The target is a GIY-YIG nuclease family protein from a Candidatus Bathyarchaeota archaeon, possibly just one domain of it.

Target sequence: MSEQKIWRLKTLKGVYVLVIQLSKNAEIRVGALGKLPLNKGTHLYVGSAQNGLEKRVERHFIREKRRFWHIDYLLENPATRIVTVFYKKAPKTSECVIAEAIGKRGEAVAGFGCSDCRCRSHLFRIDDYAFLRGFMNESQ

The binder is a nanobody that starts as: DVQLVESGGGLVQPGGSLRLSCAASESLFSKYFMAWYRQGPGEQRELVAVISDDGRTSYADSVKGRFTISRDNAKNMVYLLMSNLRPEDTAVYYCNRPFFGPWGQGTQVTVSS

The two are predicted to dock like this:
């Protein structure tokens, strides 16, 4: 009698961080924010999901999709690649707490992903994200 | 236990084609996105292609136009049709969900003259 480990249908609630590599400088058109210049390098995006963390994160791996969130406009750019994902079972309020912690170490892209919160940003350019391993689970 | 069994790899000349297969034992396979990854010698694992539960696809730039991912939900199968293969496509190829592991054994693809 064996348990299914990698195919559990359990819906996780929580927060996640996408680690995104931008392979070259880009100018991204992001809805009401307009045109945003982004520098080559590693970016962190903080998000949350109430009823489907796995499906929410999986959606980010498809470029050709209906653009709904600011992150969708970024990820449609072929110069982007999701390198890894961190996640944590946590209430939605932890989203901004994590964004603020990242903001102490990286450069905020002002206003990105903040339409329904008071955070300065949910997208950051940062050189070293290893500190996330101290309090989040990393996917492979 | 959920098992993912990759197959269809082999030795092929540049410009050749291969079709990789991934068989899953999971009966709820149709509810998940599936992906192919590859890892060359000394390299990090790289996402190659993704297919959603309803058949939408996405590809790495390095393989776009040459590789096609597909799925057969009735058989719990995912495929990767690779065309116009190049030496840089040499790698162990794995199928998995785009977010969660663990990984299977993979199938070796070697493109060499």
């Amino acid at each position: 009698m064996s348990e299914q480990k990698i195919w559990r249908l359990k819906t996780l609630k929580g927060v996640y961080v996408l680690v995104i590599q931008l392979s070259k400088n880009a100018e991204i058109r992001v809805g009401a924010l307009g045109k945003l210049p982004l520098n080559k390098g590693t970016h962190l995006y903080v998000g949350s999901a109430q009823n489907g963390l796995e499906k929410r994160v999986e959606r980010h791996f498809i470029r050709e999709k209906r653009r709904f969130w600011h992150i969708d406009y970024l990820l449609e750019n072929p110069a982007t690649r999701i390198v890894t994902v961190f996640y944590k079972k946590a209430p939605k309020t932890s989203e901004c707490v994590i964004a603020e912690a990242i903001g102490k170490r990286g450069e905020a892209v002002a206003g990105f992903g903040c339409s329904d919160c008071r955070c300065r940003s949910h997208l950051f350019r940062i050189d070293d994200y290893a500190f996330l391993r101290g309090f989040m689970n990393e996917s492979q | 236990d959920v098992q993912l069994v990759e197959s269809g790899g082999g030795l092929v000349q540049p410009g050749g084609s291969l079709r990789l297969s991934c068989a899953a034992s999971e009966s709820l396979f149709s509810k998940y996105f599936m992906a192919w990854y590859r890892q060359g010698p000394g390299e990090q694992r790289e996402l190659v292609a993704v297919i959603s539960d309803d058949g939408r696809t996405s590809y790495a730039d390095s393989v776009k136009g040459r590789f096609t991912i597909s799925r057969d939900n009735a058989k719990n199968m995912v495929y990767l049709l690779m065309s116009n293969l190049r030496p840089e496509d040499t790698a162990v190829y794995y199928c998995n969900r785009p977010f969660f592991g663990p990984w299977g054994q993979g199938t070796q693809v070697t493109v060499s003259s």

The site centers on a target helix bearing charged E54, K55, E58 and R59 beside hydrophobic V57 and F61. The target's I62 follows in a loop, while its strand residues V85 and Y87 and both chain ends complete the surface. Numbering runs sequentially along each chain and follows no antibody scheme.

All structures and outcomes here are computed, and none is a laboratory measurement. Each variant is compared with its parent, the best design so far.

## Leucine at 98

What does P98->L do in the binder's CDR3? Predicted binding is reduced. Proline rests against target E58 and F61, whereas the leucine variant cannot be placed reliably. The proline ring may hold the loop in a shape that fits the helix.

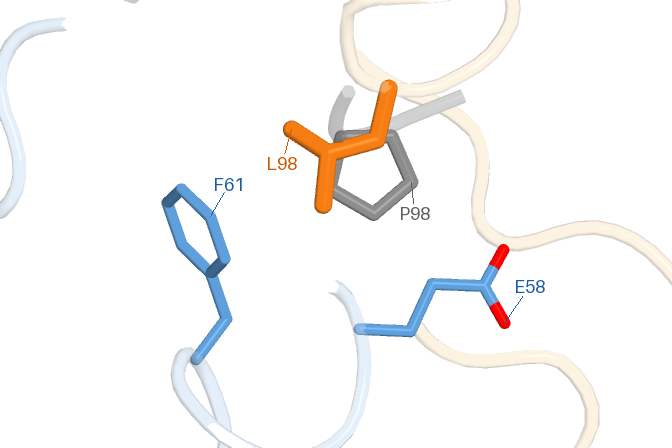
P98->L beside target E58 and F61, with the old side chain gray, the new one orange and target residues blue. Throughout, dashed lines are the polar contacts of just the one model drawn; some don't hold up in repeat predictions, and the text doesn't count them.

## Three mutations in CDR1

How do L28->D, K31->Y and F33->Y fare together? They improve predicted binding, and this variant becomes the parent. Where L28 only grazed target L9, D28 forms a salt bridge with target K10. K31 had no lasting contact, but Y31 lies against target K55 and makes a backbone hydrogen bond to it. Y33 keeps the packing on target E58 and I62, adding R59 and a backbone hydrogen bond to E58.

A less positive loop plausibly suits the target's lysines, though no single mutation can take the credit.

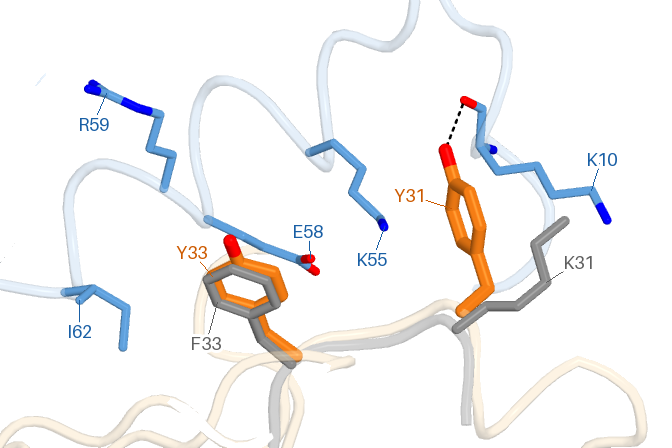
F33->Y and K31->Y with target K10, K55, E58, R59 and I62.

## Proline at 31

Does Y31->P in CDR1 make a difference? Predicted binding is essentially unchanged, so the parent stays. Proline keeps the backbone hydrogen bond to target K55 but loses the packing, and binder Y33 loses its bond to target E58. The aromatic ring at 31 seems dispensable here.

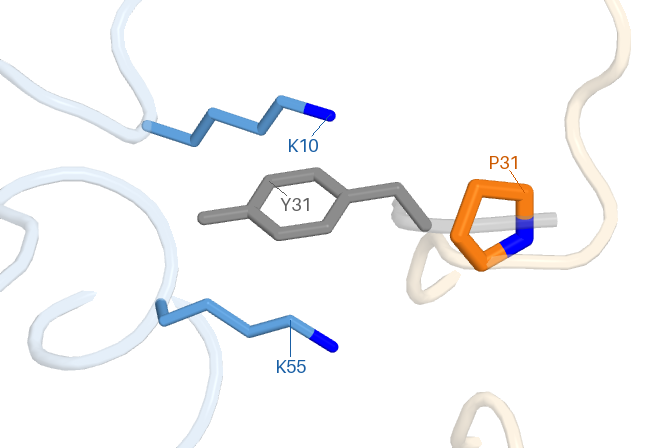
Y31->P near target K10 and K55.

## Tryptophan at 53

What follows from D53->W in CDR2? The mutation is computed to be unfavorable. Aspartate forms a salt bridge with target K55, which the uncharged tryptophan hardly reaches. Binder Y33 also loses its hydrogen bond to target E58, and binder S52 its contact with target I62. Bulk appears a poor substitute for the charge pair.

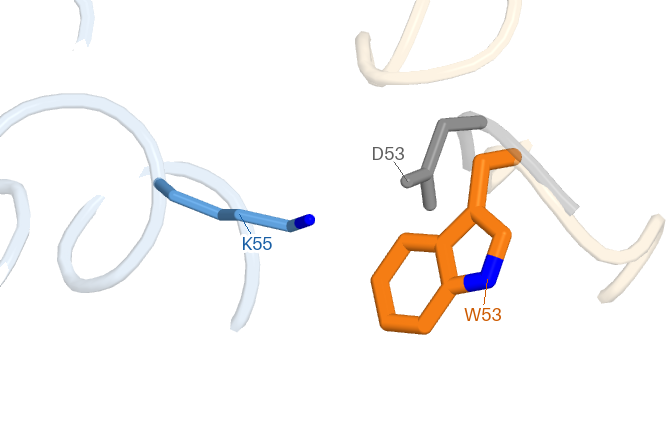
D53->W beside target K55.

## Positions 32, 53 and 58

What if Y32->F in CDR1 joins D53->G and S58->P in CDR2? Predicted binding is greatly reduced, and no dependable complex emerges. In the parent, Y32 touches target W7 and K10, D53 pairs with target K55, and S58 meets target I62 and hydrogen-bonds to the R63 backbone. Each mutation removes a polar group, but their effects cannot be separated.

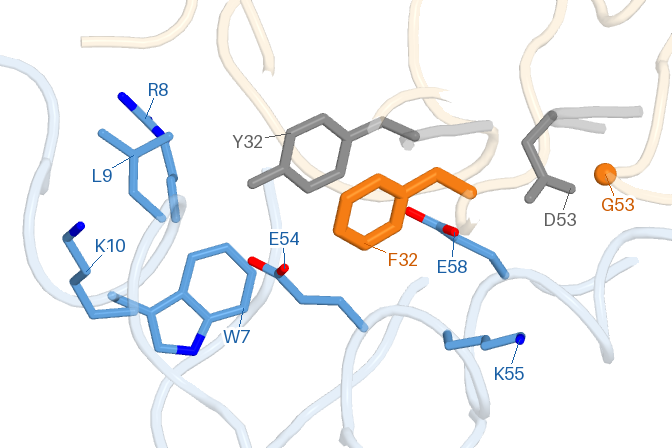
Y32->F and D53->G amid target residues including W7, K10 and K55.

## Glycine at 98

How does CDR3 respond to P98->G? The change is computed to be strongly unfavorable, leaving the binder's position uncertain. Glycine has no ring to lay against target E58 and F61, and it probably loosens a loop that proline restrains.

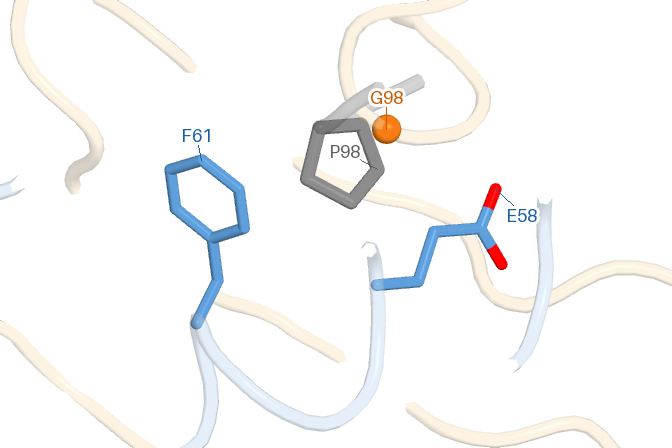
P98->G with target E58 and F61.

## Arginine at 33

Does Y33->R in CDR1 help or hurt? It sharply reduces predicted binding. Tyrosine spreads across target E58, R59 and I62, while the arginine variant finds no convincing fit. Arginine could in principle pair with that glutamate, but a flat ring may better suit a patch that also holds positive and hydrophobic groups.

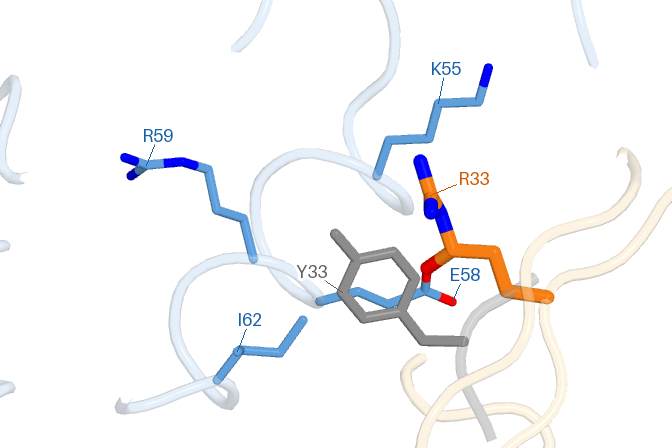
Y33->R facing target K55, E58, R59 and I62.

## One mutation in each CDR

What comes of combining Y32->V, D53->W and G101->D? The set is computed to be very unfavorable, with no trustworthy binding arrangement. It removes the ring that meets target W7 and K10 and the charge that pairs with target K55, and it adds an acid where glycine skimmed target W7. D53->W was unfavorable alone, so it likely contributes.

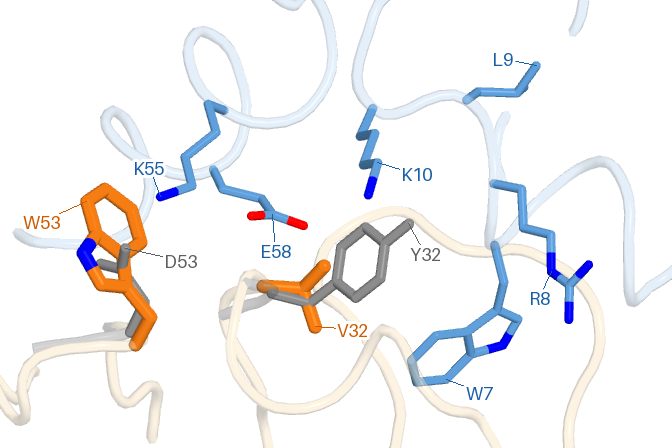
Y32->V and D53->W laid onto the parent's pose, near target W7, K10 and K55.

## Alanine at 99

What happens with F99->A in CDR3? Predicted binding is improved, and the mutation is carried forward. Phenylalanine contacted target E54, V57, V85 and Y87. Alanine sits against target F61 and V85 and makes a backbone hydrogen bond to target S139. Binder F100 takes over target V57, although binder S52 loses target I62. The smaller side chain may let the loop settle more snugly into this hydrophobic patch.

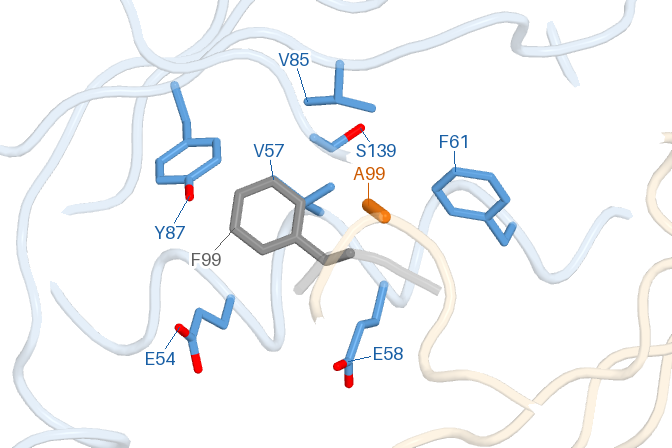
F99->A among target E54, V57, F61, V85, Y87 and S139.

## Glutamine at 98

How does P98->Q fare in this new CDR3? Predicted binding is much reduced. Proline's packing on target E58 and F61 gives way to an unresolved interface. With hydrophobic, tiny and polar replacements all unfavorable, the backbone constraint of proline looks like the important feature.

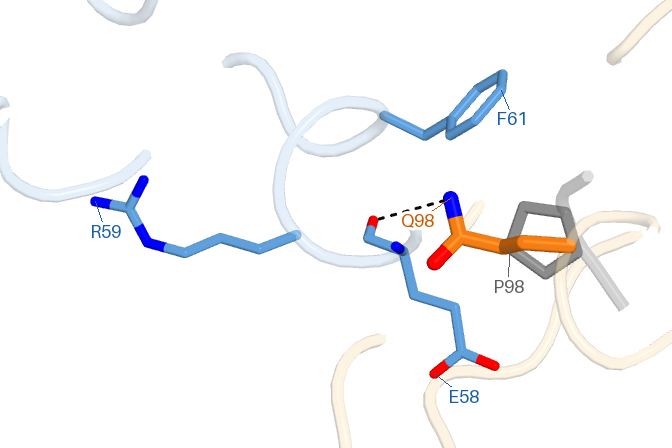
P98->Q beside target E58, R59 and F61.

## Three mutations in CDR2

What is the effect of V50->M, T57->K and S58->H? Together they are computed to be highly unfavorable, and the binder has no clear placement. In the parent, V50 covers target F61 and I62, T57 brushes that isoleucine, and S58 touches it while bonding to the target's R63 backbone. All three replacements are larger, so crowding is a possible cause.

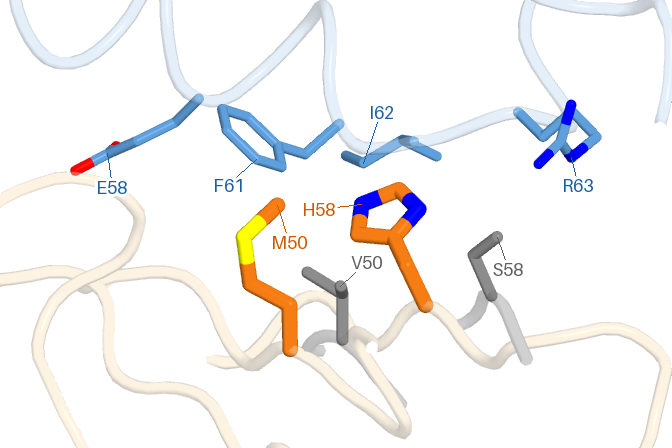
V50->M and S58->H around target E58, F61, I62 and R63.

## Positions 33, 53 and 98

Where do Y33->F, D53->L and P98->L, spread over the three CDRs, lead? Predicted binding is heavily reduced, with no reliable pose. The variant gives up the salt bridge to target K55 and the proline against target E58 and F61, both costly losses in earlier variants. Any effect of removing the hydroxyl from binder Y33 is therefore obscured.

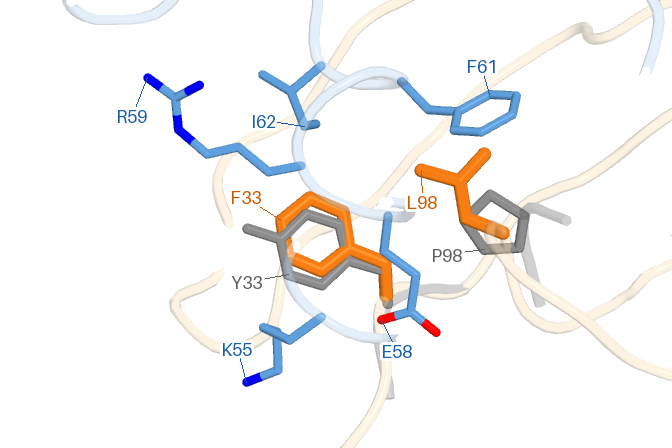
Y33->F and P98->L laid onto the parent's pose, with target K55, E58, R59, F61 and I62.

## Tyrosine at 99

What does A99->Y bring to CDR3? It is computed to be strongly unfavorable. Tyrosine touches target V57, F61, V85 and S139, but the backbone hydrogen bond to S139 disappears and binder F100 loses target V57. The large ring may displace its neighbor, showing that touching more residues need not mean fitting better.

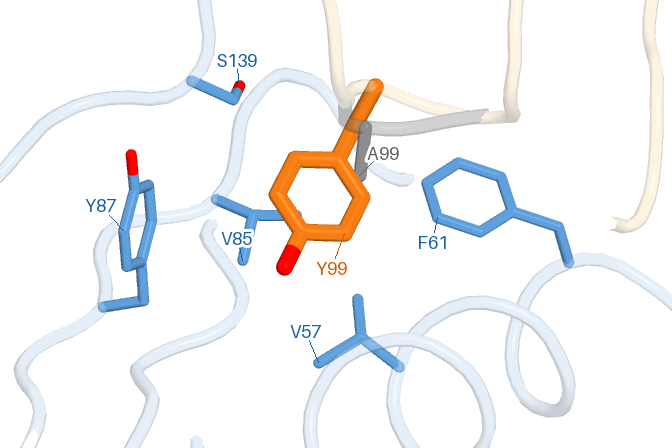
A99->Y among target V57, F61, V85, Y87 and S139.

## Glutamine at 102

Does P102->Q, at the end of CDR3, matter? Predicted binding is improved, making this variant the parent. Neither residue holds a steady contact with the target. Elsewhere, binder Y31 gains packing on target L9, and binder A99 gains a hydrogen bond between its backbone and that of target Q140. The effect seems indirect, perhaps from freeing the base of the loop.

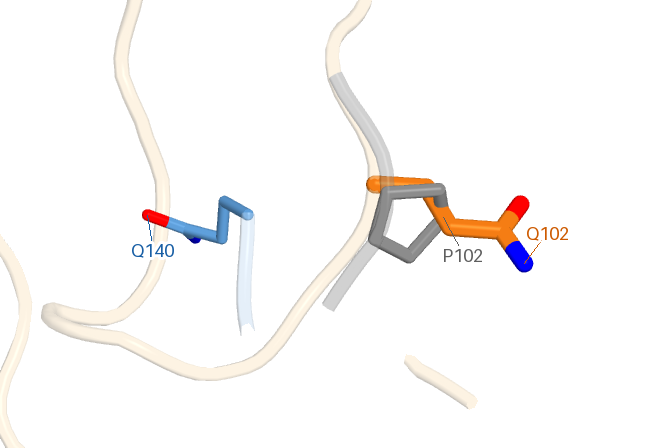
P102->Q with target Q140.

## Tyrosine at 99 alongside Q102

How does A99->Y behave now that the binder carries Q102? Predicted binding is again greatly reduced. Alanine nestles against target F61 and V85, with backbone hydrogen bonds to target S139 and Q140, whereas the tyrosine variant has no settled position. The altered loop apparently still cannot accommodate tyrosine.

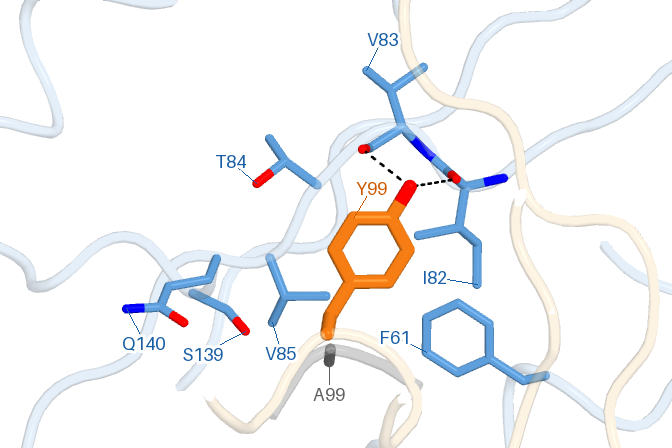
A99->Y near target F61, V85, S139 and Q140.

## Leucine at 56

What about R56->L in CDR2? It leaves predicted binding about the same and is not kept. Both side chains only skim target I62, suggesting a peripheral position. A new contact between binder D28 and target K5 brings no evident benefit.

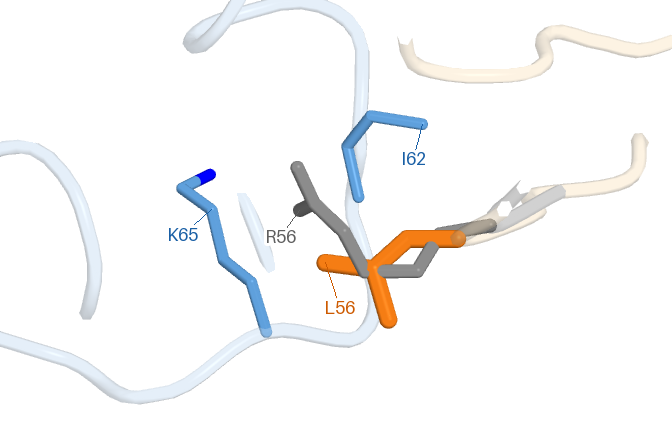
R56->L near target I62 and K65.

## Glycine at 54

Does the CDR2 mutation D54->G shift the balance? Predicted binding is effectively unchanged, and the parent stands. Neither residue engages the target steadily, which may explain why this aspartate is expendable while binder D53 matters. Binder D28 and R56 gain packing on target K5 and I62, respectively, to little effect.

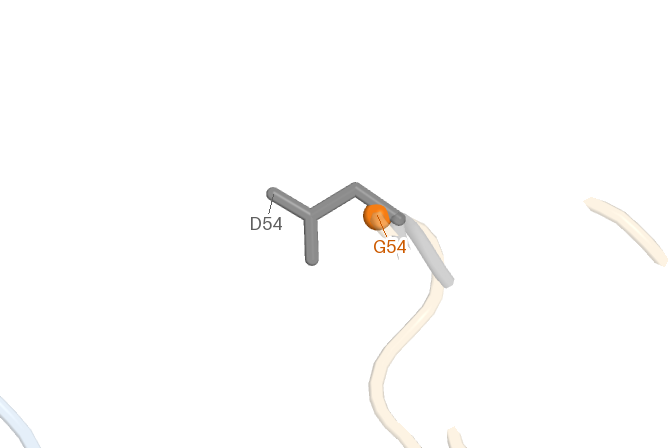
D54->G, with no target residue close enough to be drawn.

## Positions 32, 53 and 97

What results from Y32->R, D53->N and R97->W, one in each CDR? The combination is computed to be very unfavorable. Y32 lay against target L9, and R32 instead takes over the salt bridges to target E54 and E58 from binder R97. W97 keeps only the backbone hydrogen bond to target Q140, and N53 no longer pairs with target K55.

The binder shifts and gains some packing, but its E26 loses a salt bridge to target K5 and its Y31 leaves target L9 and K10. Supplying the same charge from another loop does not appear to compensate.

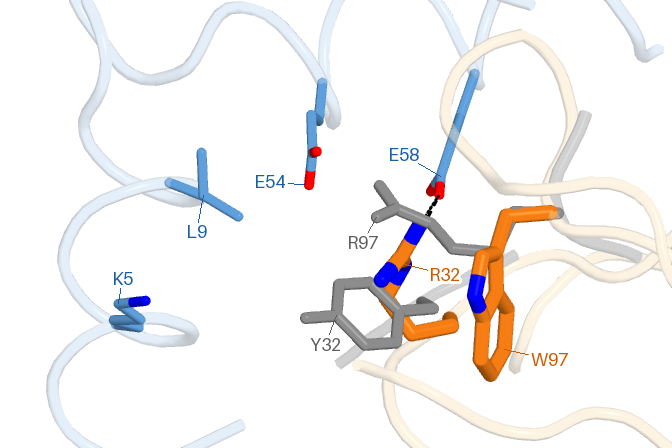
R97->W and Y32->R with target K5, L9, E54 and E58.

## What the target wants

The best design carries L28->D, K31->Y, F33->Y, F99->A and P102->Q. Its predicted binding is greatly improved over the start, and its interface is modelled with confidence.

Final sequence: DVQLVESGGGLVQPGGSLRLSCAASESDFSYYYMAWYRQGPGEQRELVAVISDDGRTSYADSVKGRFTISRDNAKNMVYLLMSNLRPEDTAVYYCNRPAFGQWGQGTQVTVSS

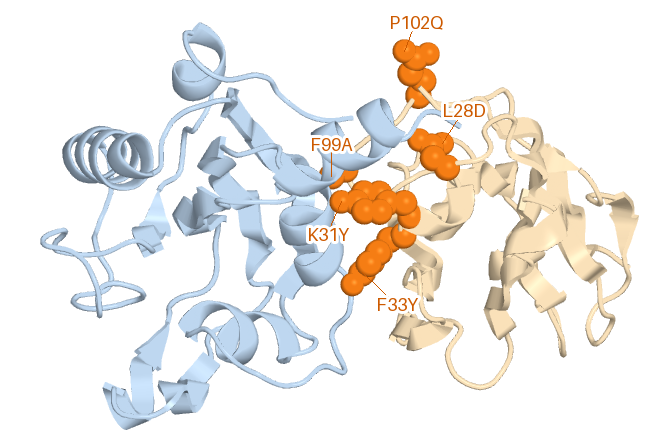
The final complex, with the target pale blue, the binder pale orange and side chains that differ from the start as orange spheres.

The predictions favor a binder that matches the target's charges: acidic E26 and D28 near target K5, D53 against target K55, and basic R97 against target E54 and E58. They also favor an aromatic residue at binder position 33 along the helix, with compact V50 and S58 around target I62, though the evidence for those two and for R97 comes from combined mutations.

In CDR3, the preferred pattern is proline at 98, a small alanine at 99 and glutamine over proline at 102. In that arrangement, F100 covers target V57 and Y87 while the loop's backbone bonds to target S139 and Q140. Binder positions 31, 54 and 56 tolerate the substitutions tried. The predictions argue against replacing P98, removing the charge at 53, placing arginine at 33 or tyrosine at 99, and enlarging several CDR2 residues around target I62 at once.